User: How can a small helical protein cover a surface where methionines and branched nonpolar side chains lie among polar groups and arginine? The site belongs to an anti-sigma factor antagonist from Mycobacteriaceae, and the minibinder has 63 residues.

Target: MSAFDNVPGSELQPHEMIRDRSDGRQLMRRGQYVQQFTEHQVDGVVVVDAVGAVDMLTAPQLQEVVTAALAREPAGLIIDMTRVDFLGSAGMQVLMVTRNRLGPGTRFGVVADGPATSRPLKITGIADLVELFSSLDVALTNFTQ

Starting binder: SEEEQRRVYAELMERIARRVDREAEGSGESLDTVARRIREEFAFERESFRVLQETVRRRAAAR

Expert: It has to bury the greasy groups while leaving the polar ones with partners or water. Every structure and binding effect here is predicted, and none is measured. The binder's first helix lies along target Q93, M96 and V97, while its second helix and the following loop reach target P120, I123 and F86. Each design carries replacements in the binder and is compared with the reference, the best design so far.

User: I'm tempted to drop E4→H from the panel. Would I miss a better binder?

Expert: No, predicted binding declines. Binder E4, early in the first helix, forms a salt bridge with target R101. A mostly neutral histidine would probably give up that attraction, though the design has no reliable pose to confirm it.

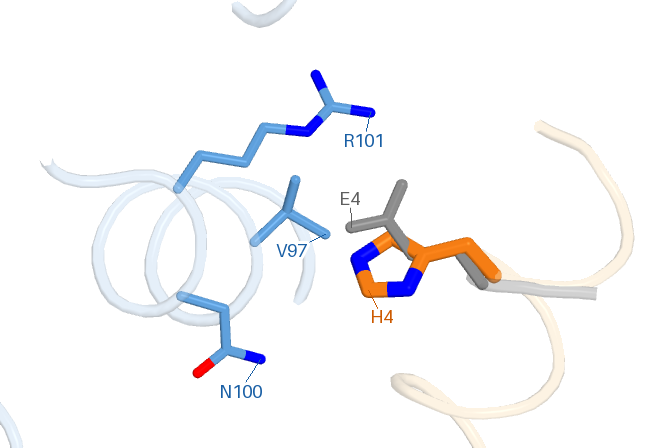
E4→H near target V97, N100 and R101, with the old side chain gray, the new one orange and target residues blue. Only one of the repeated predictions is pictured each time, with dashes for its possible hydrogen bonds; the description keeps to bonds found in a majority of the models.

User: Claim: Q5→L/F42→Y binds better than the reference. Agree or disagree?

Expert: Disagree; it is predicted to bind worse. Binder Q5 only grazes the target, whereas F42, at the end of the second helix, rests against target M92, P120 and T124. Tyrosine's hydroxyl may be awkward in that largely nonpolar patch, but the pose is uncertain and either replacement could be responsible.

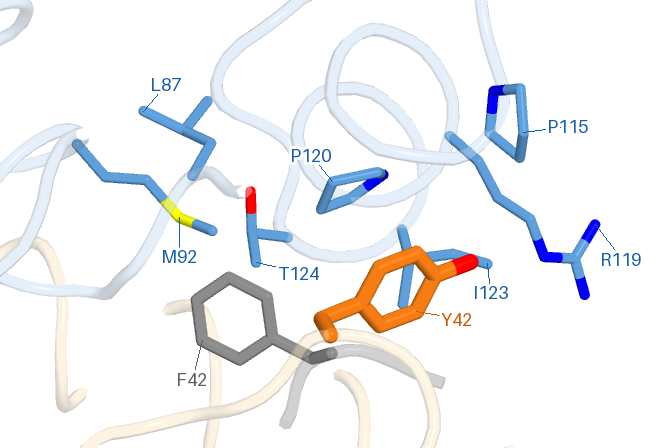
F42→Y amid target residues including M92, P120, I123 and T124.

User: Predict the consequence of E4→Q for target engagement.

Expert: Probably weaker engagement, with no dependable pose. Glutamine keeps roughly the shape of glutamate but lacks its charge. Together with the histidine result, this suggests that the negative charge opposite target R101 is what counts.

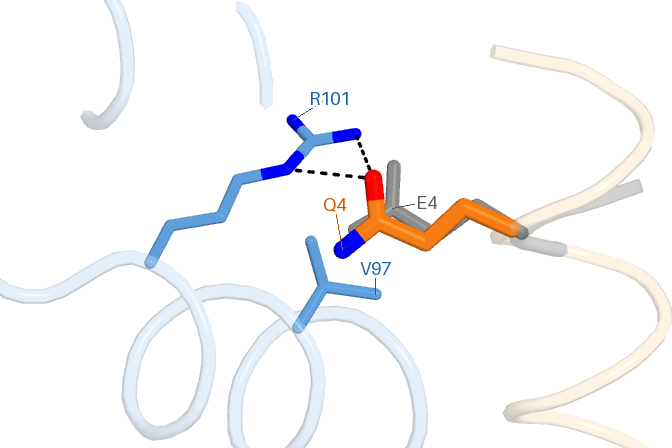
E4→Q beside target V97 and R101.

User: After E11→V, how well does this binder bind?

Expert: Probably less well than before. Binder E11 lies against target M96, and the valine design cannot be placed confidently. Valine is shorter and less suited to a helix, so it may lose reach or unsettle the first helix.

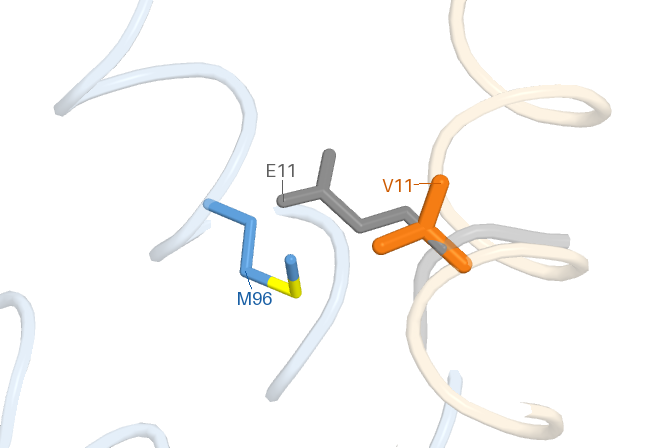
E11→V beside target M96.

User: Does R19→L make this a weaker binder?

Expert: No, it is predicted to be far stronger, and it becomes the reference. Both side chains reach from the first helix to target I123, but leucine plausibly suits that nonpolar partner better because it brings no charge to bury. Elsewhere, binder Q5 gains hydrogen bonds to target Q93, and binder E4 settles against target R101. Binder L12, I16 and E45 loosen from target I126, T124 and S89, respectively.

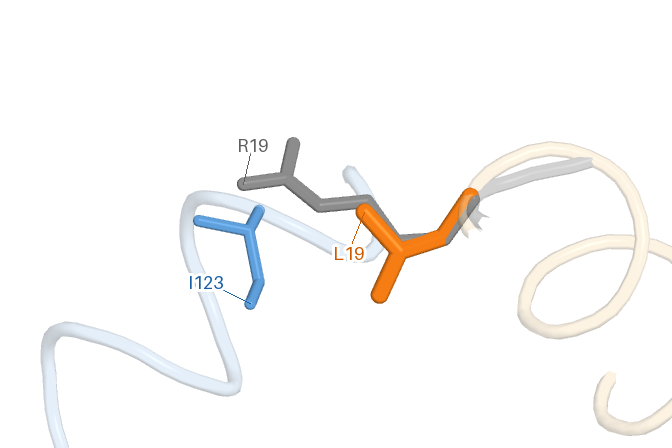
R19→L beside target I123, with the old binder laid onto the new pose.

User: Would skipping I16→S mean missing a better binder?

Expert: No, predicted binding falls steeply, and no trustworthy pose emerges. Binder I16 only brushes target T124, which hardly explains so large a loss. The isoleucine may support the binder's own fold in a way that small, polar serine cannot.

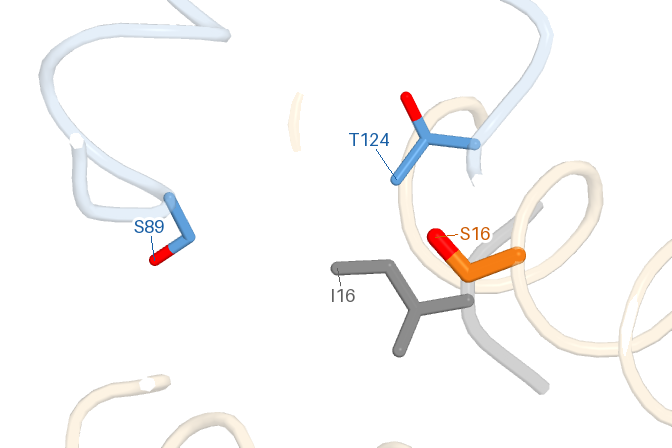
I16→S near target S89 and T124.

User: Suppose I claim that R46→K beats the reference. Do you agree?

Expert: I disagree; the prediction is worse. Neither side chain, in the binder's third helix, holds a lasting target contact. Binder E45 gains a hydrogen bond to the backbone of target M56, while the backbone hydrogen bond between binder F42 and target S89 disappears. The cost may be indirect, through a shift in the binder's neighboring loop.

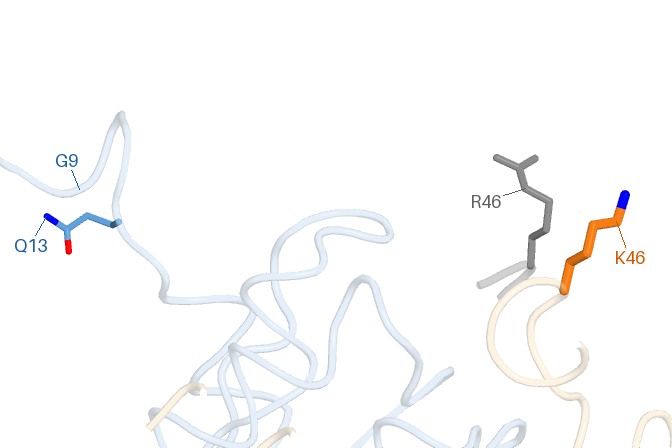
R46→K with target G9 and Q13.

User: What should E2→F/F42→E do to target engagement?

Expert: Probably weaken it greatly, leaving no credible pose. Binder E2 has no regular target partner, but F42 nestles among target M92, P120, I123 and T124. Putting a carboxylate in place of that ring is the likelier cause, although the pair does not isolate it.

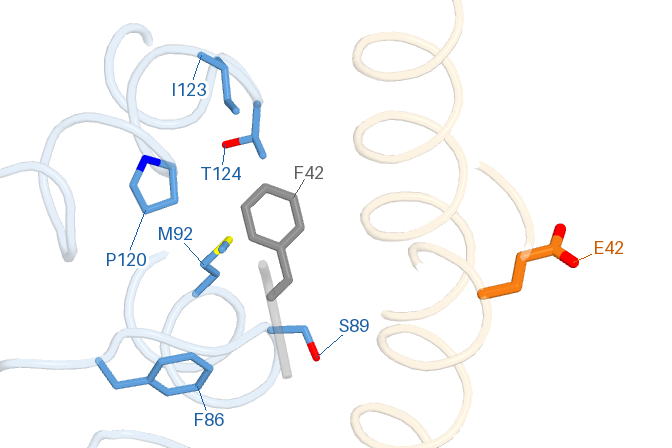
F42→E laid onto the earlier design's pose, near target M92, P120, I123 and T124.

User: How well does the binder do after I16→V/F42→R?

Expert: Probably far less well, and its placement is unresolved. Arginine would bring charge into the patch that binder F42 fills, while valine trims binder position 16, where serine already fares badly. Either or both could contribute.

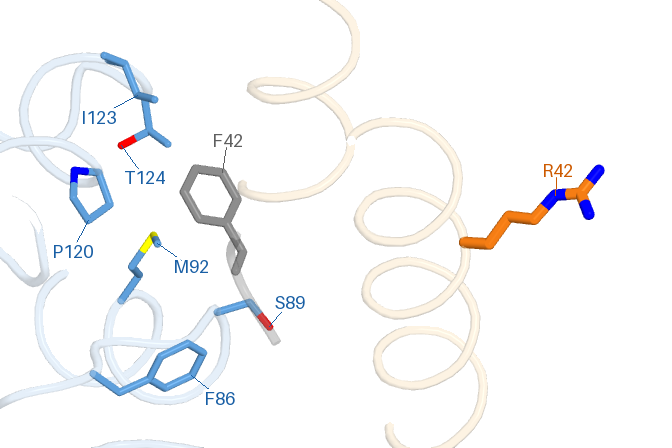
F42→R laid onto the earlier design's pose, near target M92, P120, I123 and T124.

User: Does Y9→R/E45→D weaken binding?

Expert: No, predicted binding strengthens, and both replacements join the reference. In the first helix, binder Y9 leans on target Q93, which arginine only skims. In the loop, the shorter aspartate keeps both the charge and the contact with target M56. Binder L12 regains target I126, while binder Q5 loses its hydrogen bonds and binder E4 its packing on target R101. These contacts don't clearly explain the gain, and neither replacement can take sole credit.

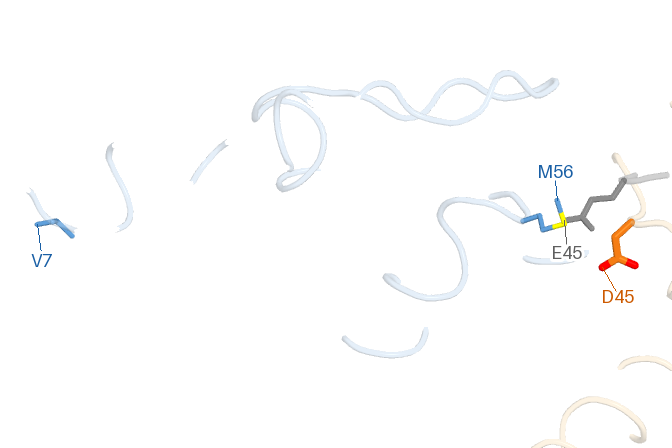
E45→D near target V7 and M56.

User: If I leave R15→L off the panel, do I miss a better binder?

Expert: Yes, keep it; it is predicted to bind better and becomes the reference. Binder R15, in the first helix, lies against target L129, whereas leucine meets target M96. An uncharged, greasy side chain seems to suit this nonpolar stretch. Binder Q5 also recovers its hydrogen bonds to target Q93, though binder L12 parts from target I126.

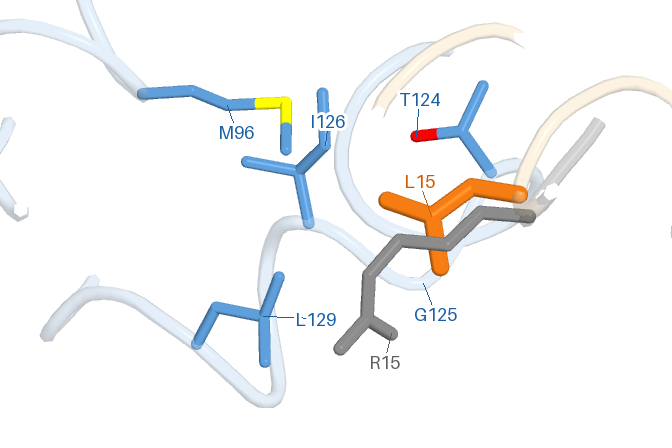
R15→L near target M96, I126 and L129.

User: Claim: L15→M improves on the reference. Agree or disagree?

Expert: Disagree; the two are predicted to be about equal, so leucine stays. Methionine trades target M96 for G125, I126 and L129, and binder Q5 loses its hydrogen bonds. Either nonpolar side chain appears to serve here.

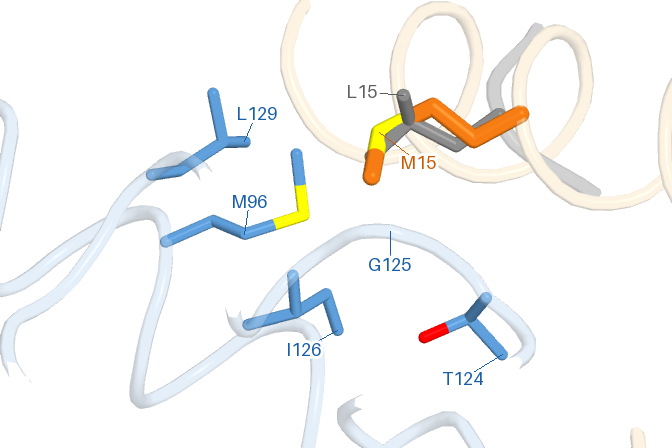
L15→M near target M96, G125, I126 and L129.

User: Predict how F44→I affects engagement.

Expert: Probably stronger engagement, and it is carried forward. Binder F44, in the loop, presses on target S89, while isoleucine scarcely reaches it, and binder I16 loses its packing against target T124. Reduced contact doesn't account for the gain, but the smaller side chain may fit the loop more comfortably.

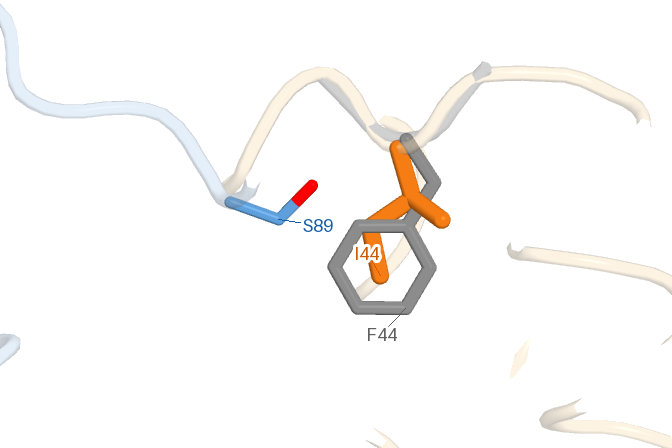
F44→I beside target S89.

User: After I38→V/R46→E, how well does it bind?

Expert: Probably about as well as before, so the reference stands. These binder positions, in the second and third helices, have no persistent target contact before or after. Since lysine at 46 fares worse and glutamate is tolerated in this pair, no simple charge rule emerges.

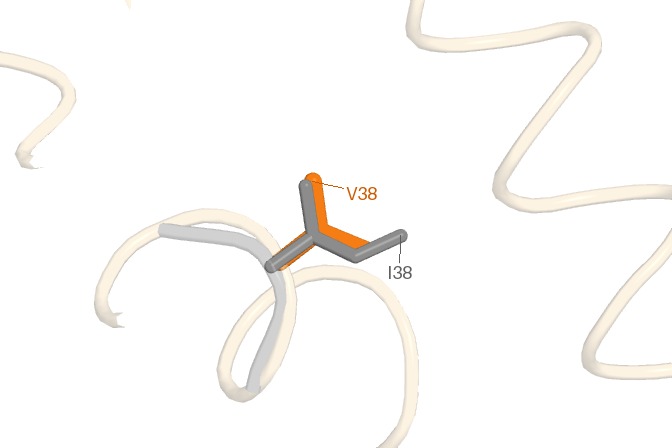
I38→V, with no target residue close enough to be drawn.

User: Is the binder weaker with L15→M/D45→N?

Expert: No, predicted binding is essentially unchanged, and neither replacement is kept. Methionine retains target M96 this time and adds G125, I126 and L129, while asparagine sits against target M56 as aspartate does. Touching more residues need not help, and the charge at binder position 45 may be dispensable.

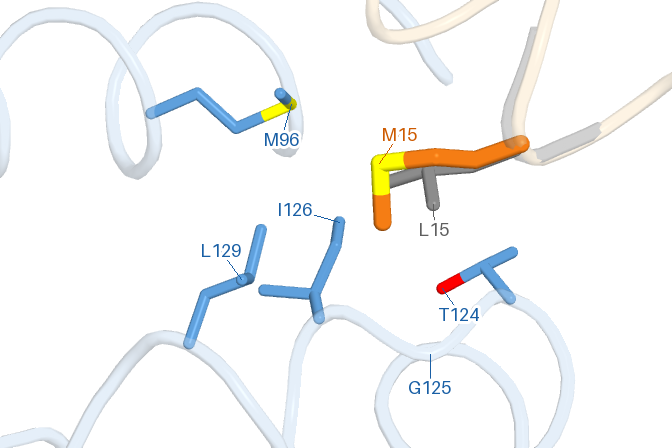
L15→M with target M96, G125, I126 and L129.

User: I'm inclined to set Q5→R aside. Would I lose a better binder?

Expert: No, it is expected to bind about the same, and glutamine stays. Binder Q5 hydrogen-bonds to target Q93, whereas arginine finds no stable partner. Binder L12 gains target I126 as binder V8 loses target M96. The hydrogen bonds seem either to add little or to be easily offset.

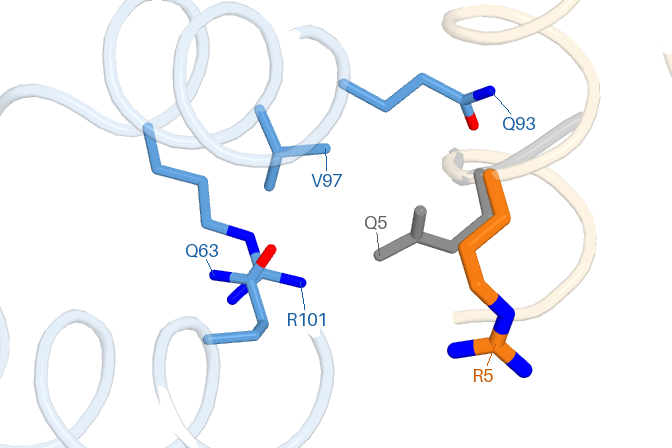
Q5→R near target Q63, Q93, V97 and R101.

User: Agree or disagree: E41→D makes a better binder?

Expert: Disagree; it is about equal in the predictions and is not adopted. Binder E41, in the second helix, only skirts target F86 and I123, and aspartate keeps just the faint touch on F86. Shortening so peripheral a side chain presumably costs little.

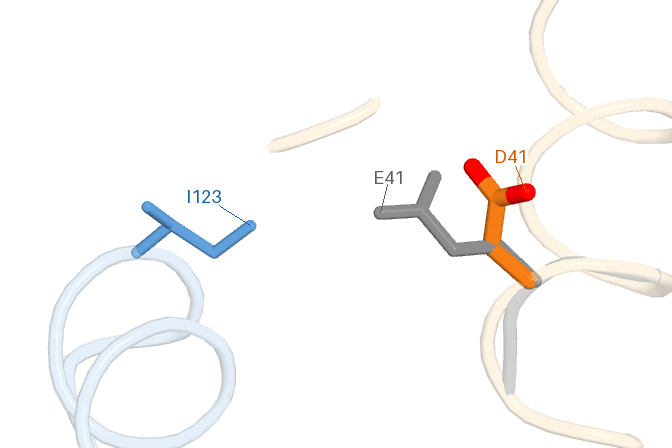
E41→D near target I123.

User: What consequence do you expect from A43→V?

Expert: Probably no change in engagement, so alanine stays. Both side chains rest on target F86 from the binder's loop. A methyl group apparently suffices, and valine's added bulk is merely tolerated.

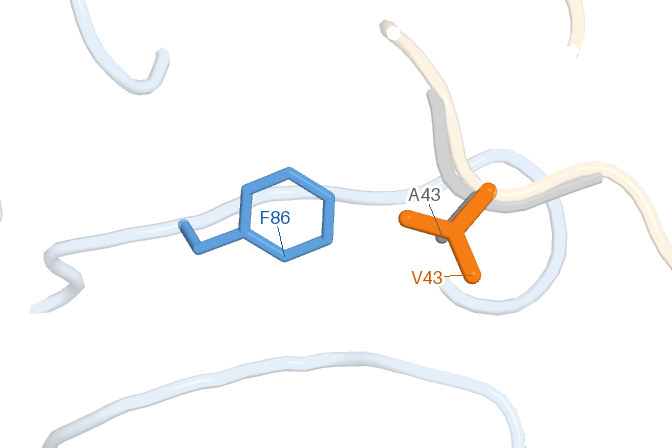
A43→V beside target F86.

User: How well does it bind after L12→H/F42→G?

Expert: Probably far less well than before. Histidine keeps binder L12's contacts with target S89, M92, Q93 and M96, adding target I126 and a hydrogen bond to Q93. Glycine hardly reaches the patch that binder F42 fills and lacks its backbone hydrogen bond to target S89. Binder R9, L15 and I16 gain contacts, while E4 and Q5 lose some. Removing the ring is a plausible cause, but burying a polar histidine may also hurt.

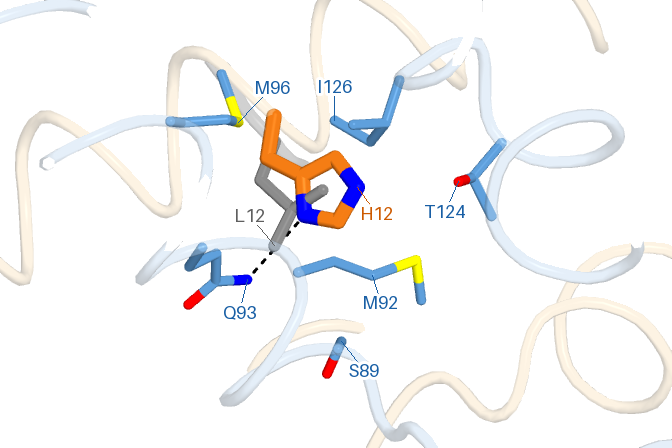
L12→H among target S89, M92, Q93, M96 and I126.

User: Which design comes out best overall, and what does this target want?

Expert: The best carries Y9→R/R15→L/R19→L/F44→I/E45→D. It is predicted to bind far better than the start, with a confidently modelled interface.

Its sequence: SEEEQRRVRAELMELIARLVDREAEGSGESLDTVARRIREEFAIDRESFRVLQETVRRRAAAR

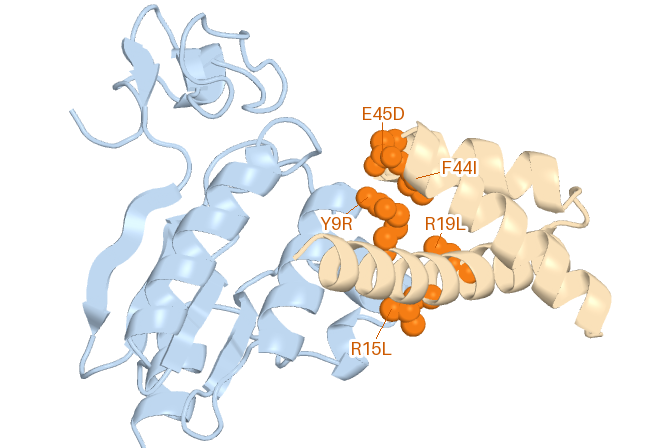
The final complex, with the target pale blue, the binder pale orange and side chains that differ from the start as orange spheres.

The predictions favor a nonpolar face on the binder's first helix: V8 and L12 against the target helix bearing Q93 and M96, leucine or methionine at 15, and leucine at 19 against target I123. They also favor glutamate at binder position 4, paired with target R101, and keeping binder F42 among target M92, P120, I123 and T124. Binder R22 adds a hydrogen bond to the backbone of target I123, though no replacement tests its worth.

In the binder's loop, the predictions prefer isoleucine to phenylalanine at 44. They accept alanine or valine against target F86, and aspartate or perhaps asparagine against target M56.

They disfavor neutralizing binder E4, placing valine at 11, serine at 16 or lysine at 46, and leaving arginine at 15 or 19. Every design that replaces binder F42 is also predicted to bind worse, although each carries a second replacement, so the need for that ring remains an inference.